Antibody Fv variants against a DUF2867 domain-containing protein from Nocardia

The starting design pairs heavy and light variable domains against a Nocardia DUF2867 domain-containing protein, or possibly one domain of it.

Target sequence: MPTYELVEIPERAALARSSGTDWDYIDSYEIALPPGAPIDPRKWTRKIFFGNPFPDRECDEREHVTADVLAVLDFVVSVLVDDGTVTITSLVKYRNRWGRRYFAVVRPFHRRLVPWMLARAARSFAR

Starting design: VH: EVQLLESGGGLVQPGGSLRLSCAASGFTFSSYRMSWVRQAPGKGLEWVSSIYRNSGSTYYADSVKGRFTISRDNSKNTLYLQMNSLRAEDTAVYYCARERRRRLRSPDDEPVWGQGTTVTVSS VL: QAVLTQPASLSASPGASASLTCTLRSGISVRLYSIYWYQQKPGSPPQYLLRYFSDELKQQGSGVPSRFSGSKDASANAGILLISGLQSEDEADYYCMIQNRYALVFGGGTKLTVL

Co-folded model of the target and the binder:
Amino acid sequence: MPTYELVEIPERAALARSSGTDWDYIDSYEIALPPGAPIDPRKWTRKIFFGNPFPDRECDEREHVTADVLAVLDFVVSVLVDDGTVTITSLVKYRNRWGRRYFAVVRPFHRRLVPWMLARAARSFAR
Amino acid sequence: EVQLLESGGGLVQPGGSLRLSCAASGFTFSSYRMSWVRQAPGKGLEWVSSIYRNSGSTYYADSVKGRFTISRDNSKNTLYLQMNSLRAEDTAVYYCARERRRRLRSPDDEPVWGQGTTVTVSS
Amino acid sequence: QAVLTQPASLSASPGASASLTCTLRSGISVRLYSIYWYQQKPGSPPQYLLRYFSDELKQQGSGVPSRFSGSKDASANAGILLISGLQSEDEADYYCMIQNRYALVFGGGTKLTVL
Repeated sequence: MPTYELVEIPERAALARSSGTDWDYIDSYEIALPPGAPIDPRKWTRKIFFGNPFPDRECDEREHVTADVLAVLDFVVSVLVDDGTVTITSLVKYRNRWGRRYFAVVRPFHRRLVPWMLARAARSFAR
Repeated sequence: EVQLLESGGGLVQPGGSLRLSCAASGFTFSSYRMSWVRQAPGKGLEWVSSIYRNSGSTYYADSVKGRFTISRDNSKNTLYLQMNSLRAEDTAVYYCARERRRRLRSPDDEPVWGQGTTVTVSS
Repeated sequence: QAVLTQPASLSASPGASASLTCTLRSGISVRLYSIYWYQQKPGSPPQYLLRYFSDELKQQGSGVPSRFSGSKDASANAGILLISGLQSEDEADYYCMIQNRYALVFGGGTKLTVL
């Protein structure tokens, strides 16, 4: 069973770190890169999310950033493949108090679902 | 026990050179990013340079770029700082530091600092 | 415009609490950084105290008393070192630090006096 860890945003997540300021919520989950798994972060995004549900914002050889603007909040998702690990980072900025309330409801599910999707993607690539 | 011991400091004239060494023990040296941090007399802490564990990637503060070279010899568990074209403002205590390392499934290894070696640049 | 700003000095009484702040420059969010804290006594090298990213992601340095703790004030864009139950031995210089990509960035330090 692949295990994930809650971590702070990686120092090398340069695209995520430059994507905005004044974030209201951040989390990062990390898992070991399985032997033989792809190092292309876009392949990881597609596996984690069963495709690519959010607009691309930026990508380099290690990090893929997607982002979207919703009615009550903005968010960024970063997938970094670096140093033998894969890390998914979520950054959220509330547009208003309704965004804060919306995310308060979503947060417990987000904190369970995102690491589960990361671990599932890792199992799929480890075959 | 984790230990970092700096050496090679001394008195040197402006324009001169010195090579600092940092002997590491009590941990797997090759697994850690290492840095040099200096402190001028009566002043605060200033980052000088860092070197990555396995790539030889090196980074420098703007104040020392082109004059200082960080290097490491993982077989000797030793970090180096070659300092050329020394100036009076380089006068400081130089500390060797092991940077924090995040460990999957384990508590992070904390940063560790040495005792420092004094460099004085004066005529 | 300094990246990290600390007050130059702070005084507090024995047994009281001191709250040392480390304010990040506008445009750099405290939420994205682990805030490291170091204590330095005269004639000695800096000693690692603790690191704080969040309540879930923090580390107390080896041998550091639990009366030292870290936190953040996001509205002030600042890291905070709280020292409770102040003792005379806590009189020292305190530095905050972040790792900004490749560089270690230090604050100017706060001299804490216990009177």

Structures and effects alike come from computational prediction of the interface, not from measurement. Binder residues are prefixed H: (heavy) or L: (light), target residues have no prefix, and numbering is sequential along each chain.

In the starting complex, CDR-H3 lies along the target's N-terminal stretch, forming salt bridges with E8 and nearby E30, while CDR-H2 meets loop residues R12 and D83. The light chain covers L6 to I9 and also reaches E11, R17, W23, I26 and R111.

1. The first mutant combines L:L32M in CDR-L1 with L:Q99Y in CDR-L3. The leucine rests against W23 and I26 and hydrogen-bonds through its backbone to R17; the glutamine lies against E11. Computed binding goes up, and the mutant becomes the working design. Methionine keeps the leucine's contacts and adds packing with R17 and L91, whereas tyrosine only grazes E11. CDR-H2 gains hydrogen bonds to E11, R12 and D83 as CDR-H3 loses contacts at T3 and E5. The benefit may reflect this reseating, and the comparison cannot separate the swaps.

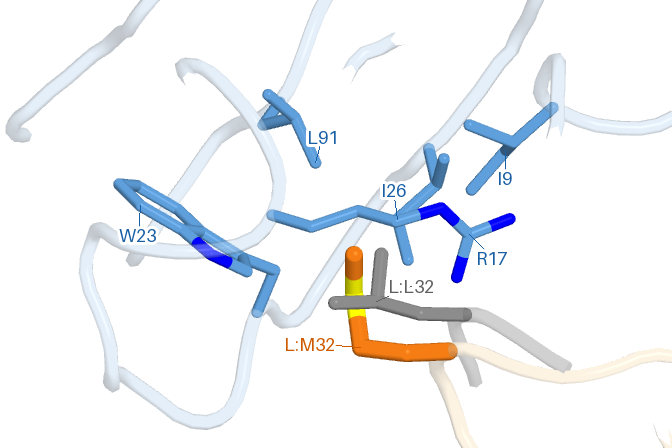
L:L32M beside I9, R17, W23, I26 and L91, with the old side chain gray, the new one orange and target residues blue. Each close-up shows one of several predicted models, with close polar atoms joined by dashes; the discussion ignores those that don't recur across predictions.

2. H:R103L and L:R51Y replace arginines that form salt bridges with loop glutamates, the first from CDR-H3 to E5 and the second from the framework to E8. The pair is predicted to be strongly deleterious and is dropped. Both new side chains merely brush those glutamates, and H:R102 loses its main-chain hydrogen bond with E8. Withdrawing positive charge from an acidic stretch is the likely cause.

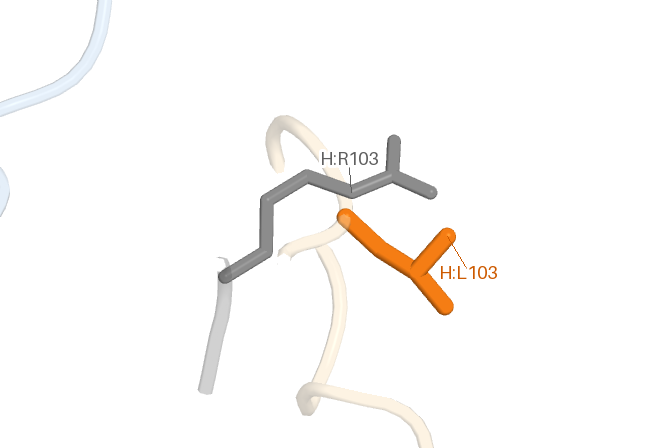
H:R103L, with the old binder laid onto the new pose and no target residue near enough to draw.

3. H:R102Y and H:R105H both alter CDR-H3. H:R102 lies along V7, E8 and P10, bonds backbone to backbone with E8, and pairs with E11 and E30; H:R105 scarcely reaches E5. Computed binding falls sharply, so the working design stands. No reliable pose emerges from which to read new contacts. The extensive role of H:R102 makes its loss the likelier cause, though neither swap is tested alone.

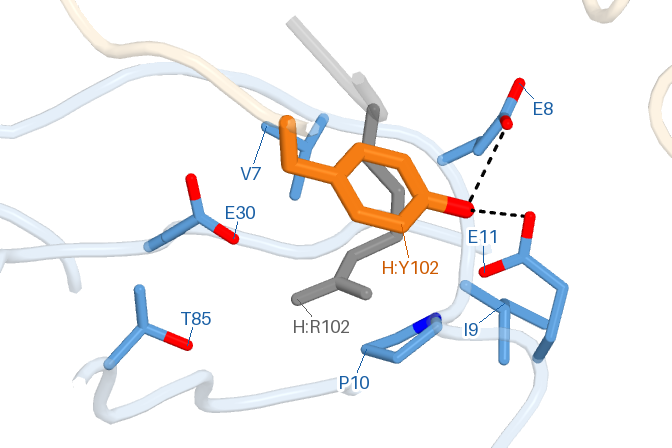
H:R102Y, with target residues V7 to E11, E30 and T85.

4. H:S55D changes a CDR-H2 serine that has no stable contact with the target. The swap is predicted to be beneficial and joins the working design. The aspartate forms a salt bridge with R12 and a backbone hydrogen bond to D83, while H:Y52 and H:R53 gain contacts nearby. Pairing with R12 apparently outweighs any repulsion from the neighbouring D82 and D83.

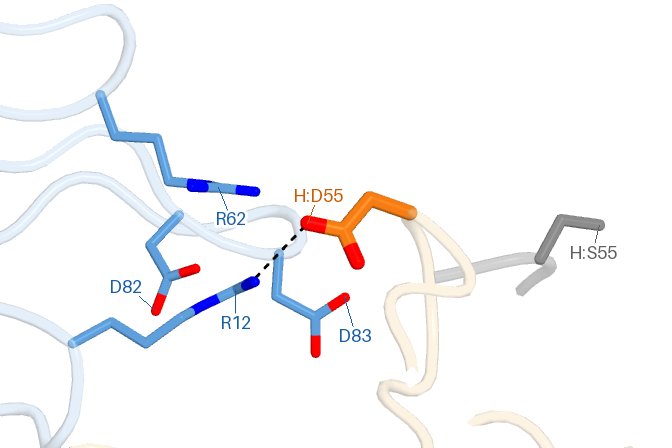
H:S55D among R12, R62, D82 and D83, with the old binder laid onto the new pose.

5. H:R33L replaces a CDR-H1 arginine paired with E11, and H:Y59W a CDR-H2 tyrosine hydrogen-bonded to R12. The predicted effect is strongly deleterious, and neither is kept. Leucine makes no lasting contact, tryptophan only skims R12, and H:Y52 loses its hold on E11. These charged loop residues probably need polar partners that the more hydrophobic replacements fail to provide.

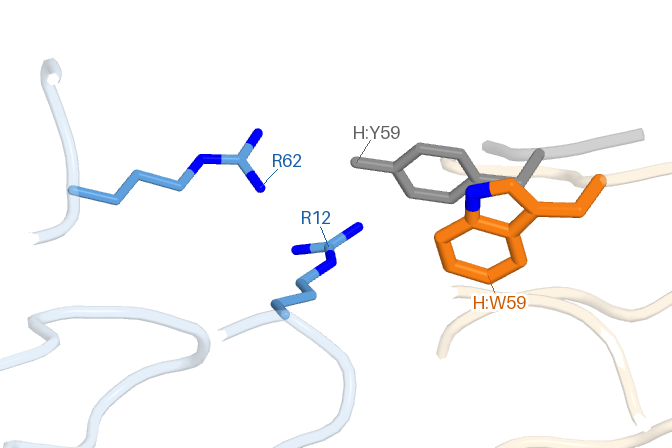
H:Y59W, with target residues R12 and R62.

6. L:M32L restores the starting leucine where methionine packs against R17, W23 and L91. The swap is predicted to be neutral, and the working design keeps methionine. Leucine retains the backbone hydrogen bond to R17 without that packing, which therefore seems to contribute little. This also hints that L:Q99Y mattered in mutant 1.

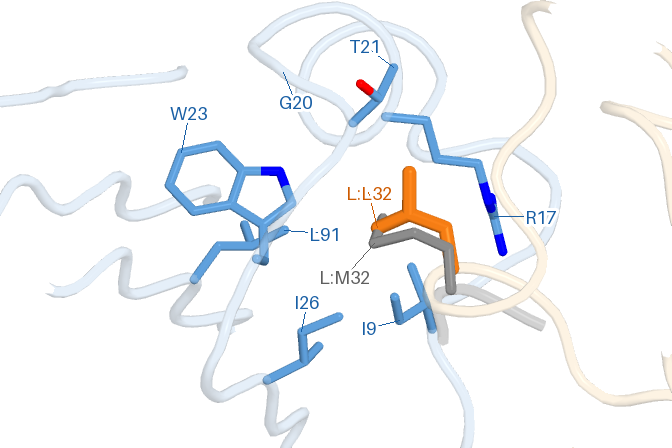
L:M32L amid target residues including R17, W23, I26 and L91.

7. L:Y33D is paired with L:F53M in CDR-L2. The tyrosine is in marginal contact with the helix residue R17, and the phenylalanine sits against I9 and I26. Computed binding is essentially unchanged, and the pair is not adopted. Aspartate gains a salt bridge to R17, while methionine has no steady partner and CDR-H2 sheds contacts with R12 and D83. Gain and loss may cancel, or both may be small.

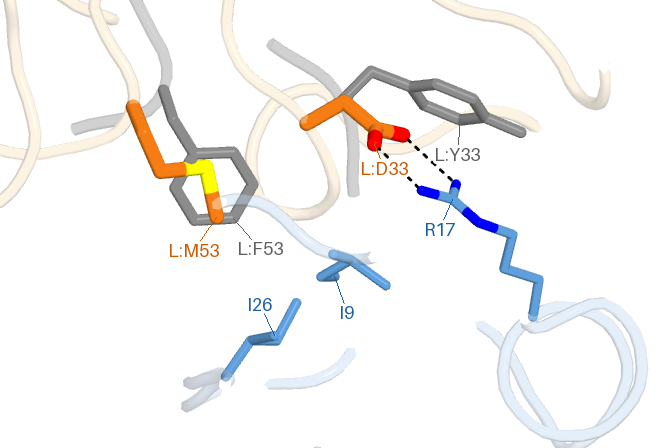
L:Y33D and L:F53M, with I9, R17 and I26.

8. H:R103Q and H:L104K change adjacent CDR-H3 residues, an arginine bridged to E5 and a leucine resting on E8. Computed binding drops steeply, leaving the working design as it was. Glutamine hydrogen-bonds to E30 and the lysine's backbone to E5, while H:Y52 loses contacts with E11, R12 and D83. Net charge is preserved, so the placement of the charge, or the leucine's packing, seems to matter.

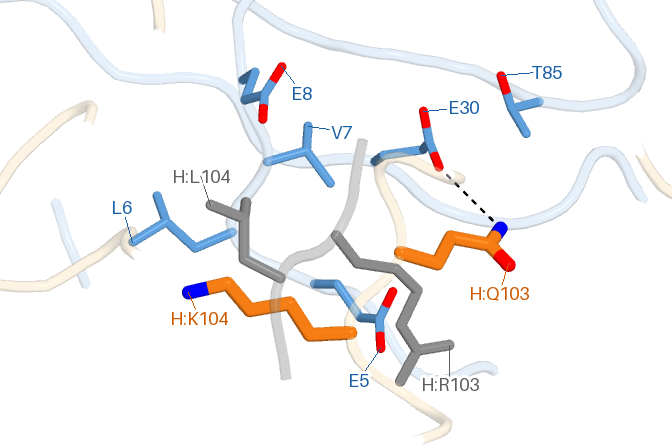
H:R103Q and H:L104K, with E5 to E8, E30 and T85.

9. H:N54Y replaces an asparagine that contacts D83, and H:R100P an arginine that bridges both E8 and E11. Together they are predicted to be deleterious and are set aside. Tyrosine keeps the backbone bond to D83 and extends its packing to the target's L33 and G84, but proline makes no stable contact, and H:Y52 loses its hydrogen bonds to E11 and R12. The missing salt bridges, or proline's constraint on CDR-H3, could mask any benefit from the tyrosine.

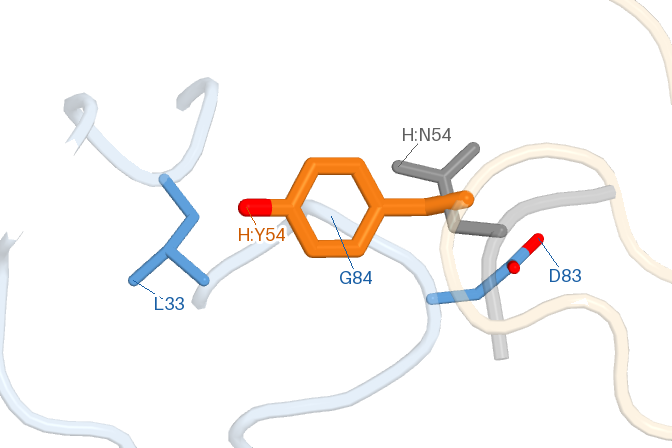
H:N54Y, with target residues L33, D83 and G84.

10. H:R33K exchanges the arginine paired with E11, while L:L57W enlarges a CDR-L2 leucine lying across L6, V7 and E8. Computed binding goes down, and both are discarded. Lysine still pairs with E11, and tryptophan keeps the packing while adding a hydrogen bond to the L6 backbone, so the local contacts do not explain the decline. Losses elsewhere, at R12 and E8, may contribute.

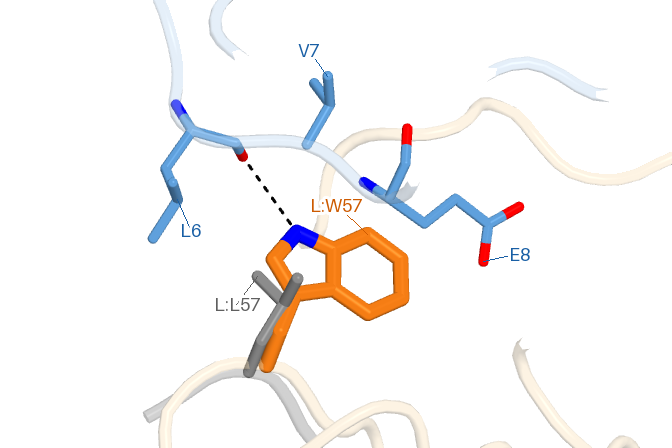
L:L57W beside L6, V7 and E8.

11. L:M32L now accompanies L:F53Y. The methionine contacts R17, W23 and L91, and the phenylalanine I9 and I26. This mutant is predicted to be deleterious and is not retained. Leucine stays on R17, and tyrosine touches I9 but no longer I26. Since L:M32L alone is neutral, L:F53Y is the likelier cause, perhaps because a hydroxyl suits this hydrophobic patch less well than the nonpolar methionine of mutant 7.

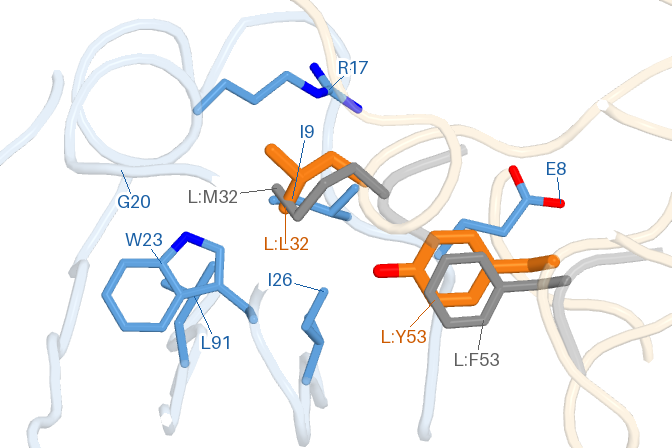
L:M32L and L:F53Y, with target residues including I9, R17, W23 and I26.

12. H:N54V is combined with L:M32L. The asparagine lies against D83 and bonds to it through the backbone, and the methionine meets R17, W23 and L91. Computed binding rises, and both swaps enter the working design. Valine preserves the D83 contacts and adds packing on G84, leucine touches R17 and W23, and H:D55 is no longer close to the like-charged D82. Given mutant 6, valine probably supplies the gain, through a closer fit to this loop and less repulsion.

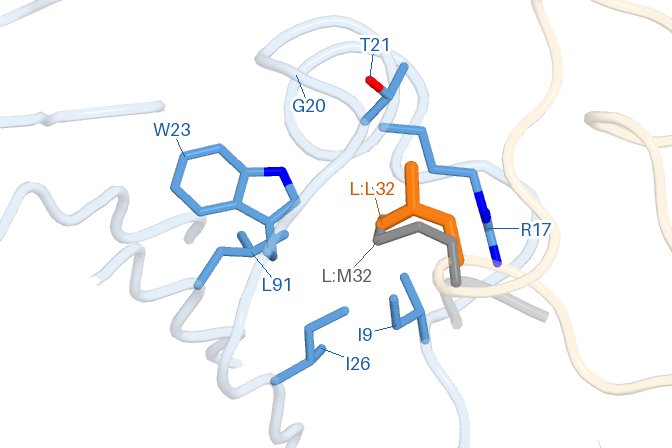
L:M32L, with surrounding target residues including R17, T21, W23 and L91.

13. H:V54R and L:E56S replace the valine against D83 and G84 and a CDR-L2 glutamate paired with the helix residue R111. The prediction is deleterious, so the working design is unchanged. Arginine touches D83 without forming a salt bridge and gives up G84, while serine loses R111. Either loss could account for the result.

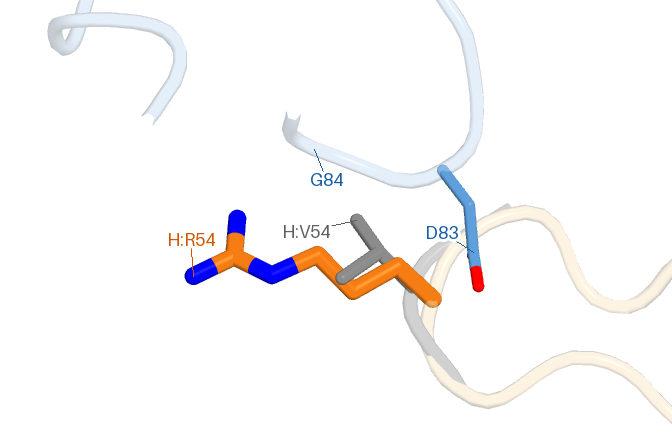
H:V54R beside D83 and G84.

14. H:R33L and L:Y99V both change partners of E11, which forms a salt bridge with the arginine and packs against the tyrosine. Computed binding declines, and neither is carried forward. Valine still packs there, but leucine hardly reaches E11, and H:Y52 disengages from it. As in mutant 5, removing the charge of H:R33 is a plausible cause, though it is never isolated.

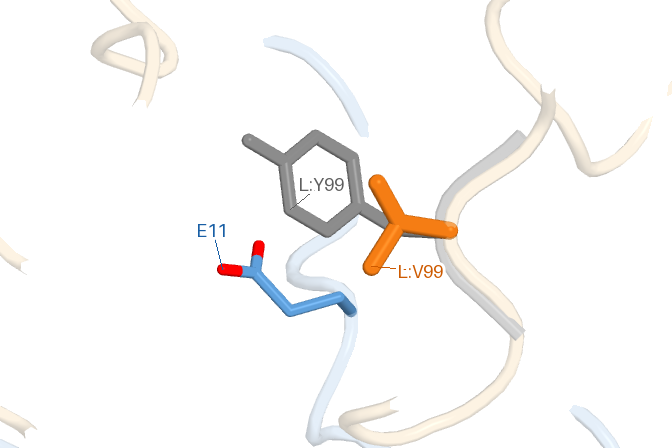
L:Y99V beside E11.

15. H:S57M alters a CDR-H2 serine at the fringe of R12 and R62, and L:R51S the framework arginine paired with E8. The combination is predicted to be strongly deleterious and is rejected. Neither new residue holds a target contact, and H:Y52 and H:R100 lose their interactions with E11. H:R102 picks up a salt bridge to E8, as in mutant 2, but this apparently cannot substitute for L:R51.

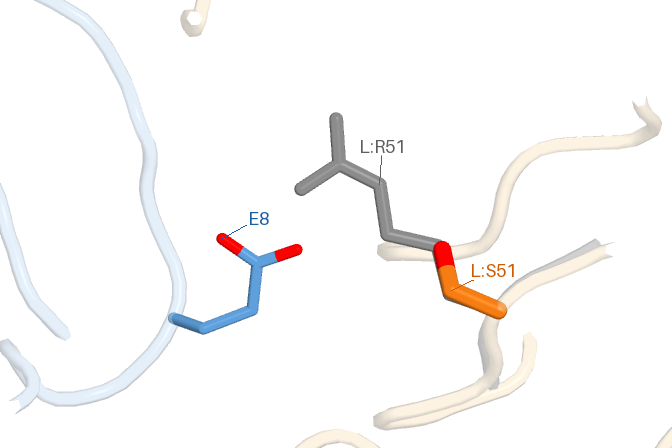
L:R51S beside E8.

The best design overall is mutant 12, with a confidently modelled interface and computed binding far above that of the start. It carries H:N54V, H:S55D and L:Q99Y, with L:L32 back to its starting identity.

Final design: VH: EVQLLESGGGLVQPGGSLRLSCAASGFTFSSYRMSWVRQAPGKGLEWVSSIYRVDGSTYYADSVKGRFTISRDNSKNTLYLQMNSLRAEDTAVYYCARERRRRLRSPDDEPVWGQGTTVTVSS VL: QAVLTQPASLSASPGASASLTCTLRSGISVRLYSIYWYQQKPGSPPQYLLRYFSDELKQQGSGVPSRFSGSKDASANAGILLISGLQSEDEADYYCMIYNRYALVFGGGTKLTVL

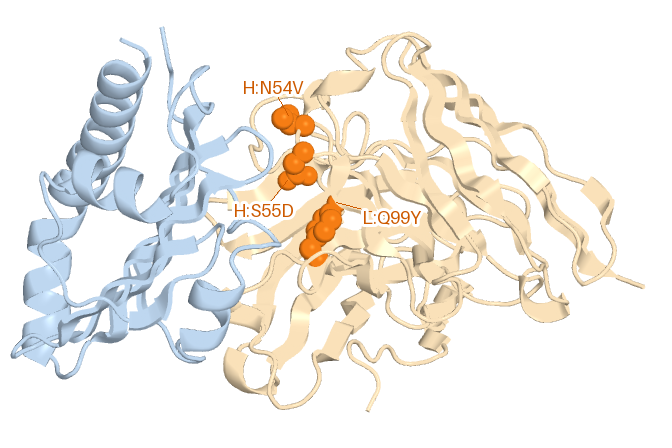
The final complex, with the target pale blue, the binder pale orange and side chains that differ from the start as orange spheres.

The predictions favor arginines facing the target's acidic N-terminal stretch: L:R51 at E8, H:R33 at E11, H:R100 bridging both, H:R102 along the backbone, and H:R103 and H:R105 near E5. Every mutant that replaces one of these fares worse, although each carries two swaps, so individual contributions remain inferred. In CDR-H2, the preferred arrangement is a compact hydrophobic H:V54 against D83 and G84, an acidic H:D55 opposite R12, and the hydrogen-bonding H:Y52 and H:Y59 at E11 and R12.

On the light chain, the models favor nonpolar L:F53 against I9 and I26, L:Y99 against E11 and acidic L:E56 opposite R111, while leucine and methionine serve about equally at L:32. They argue against stripping or shifting the positive charges, adding a hydroxyl at L:53, or assuming that a bulkier side chain with extra contacts will offset a change to one of the arginines.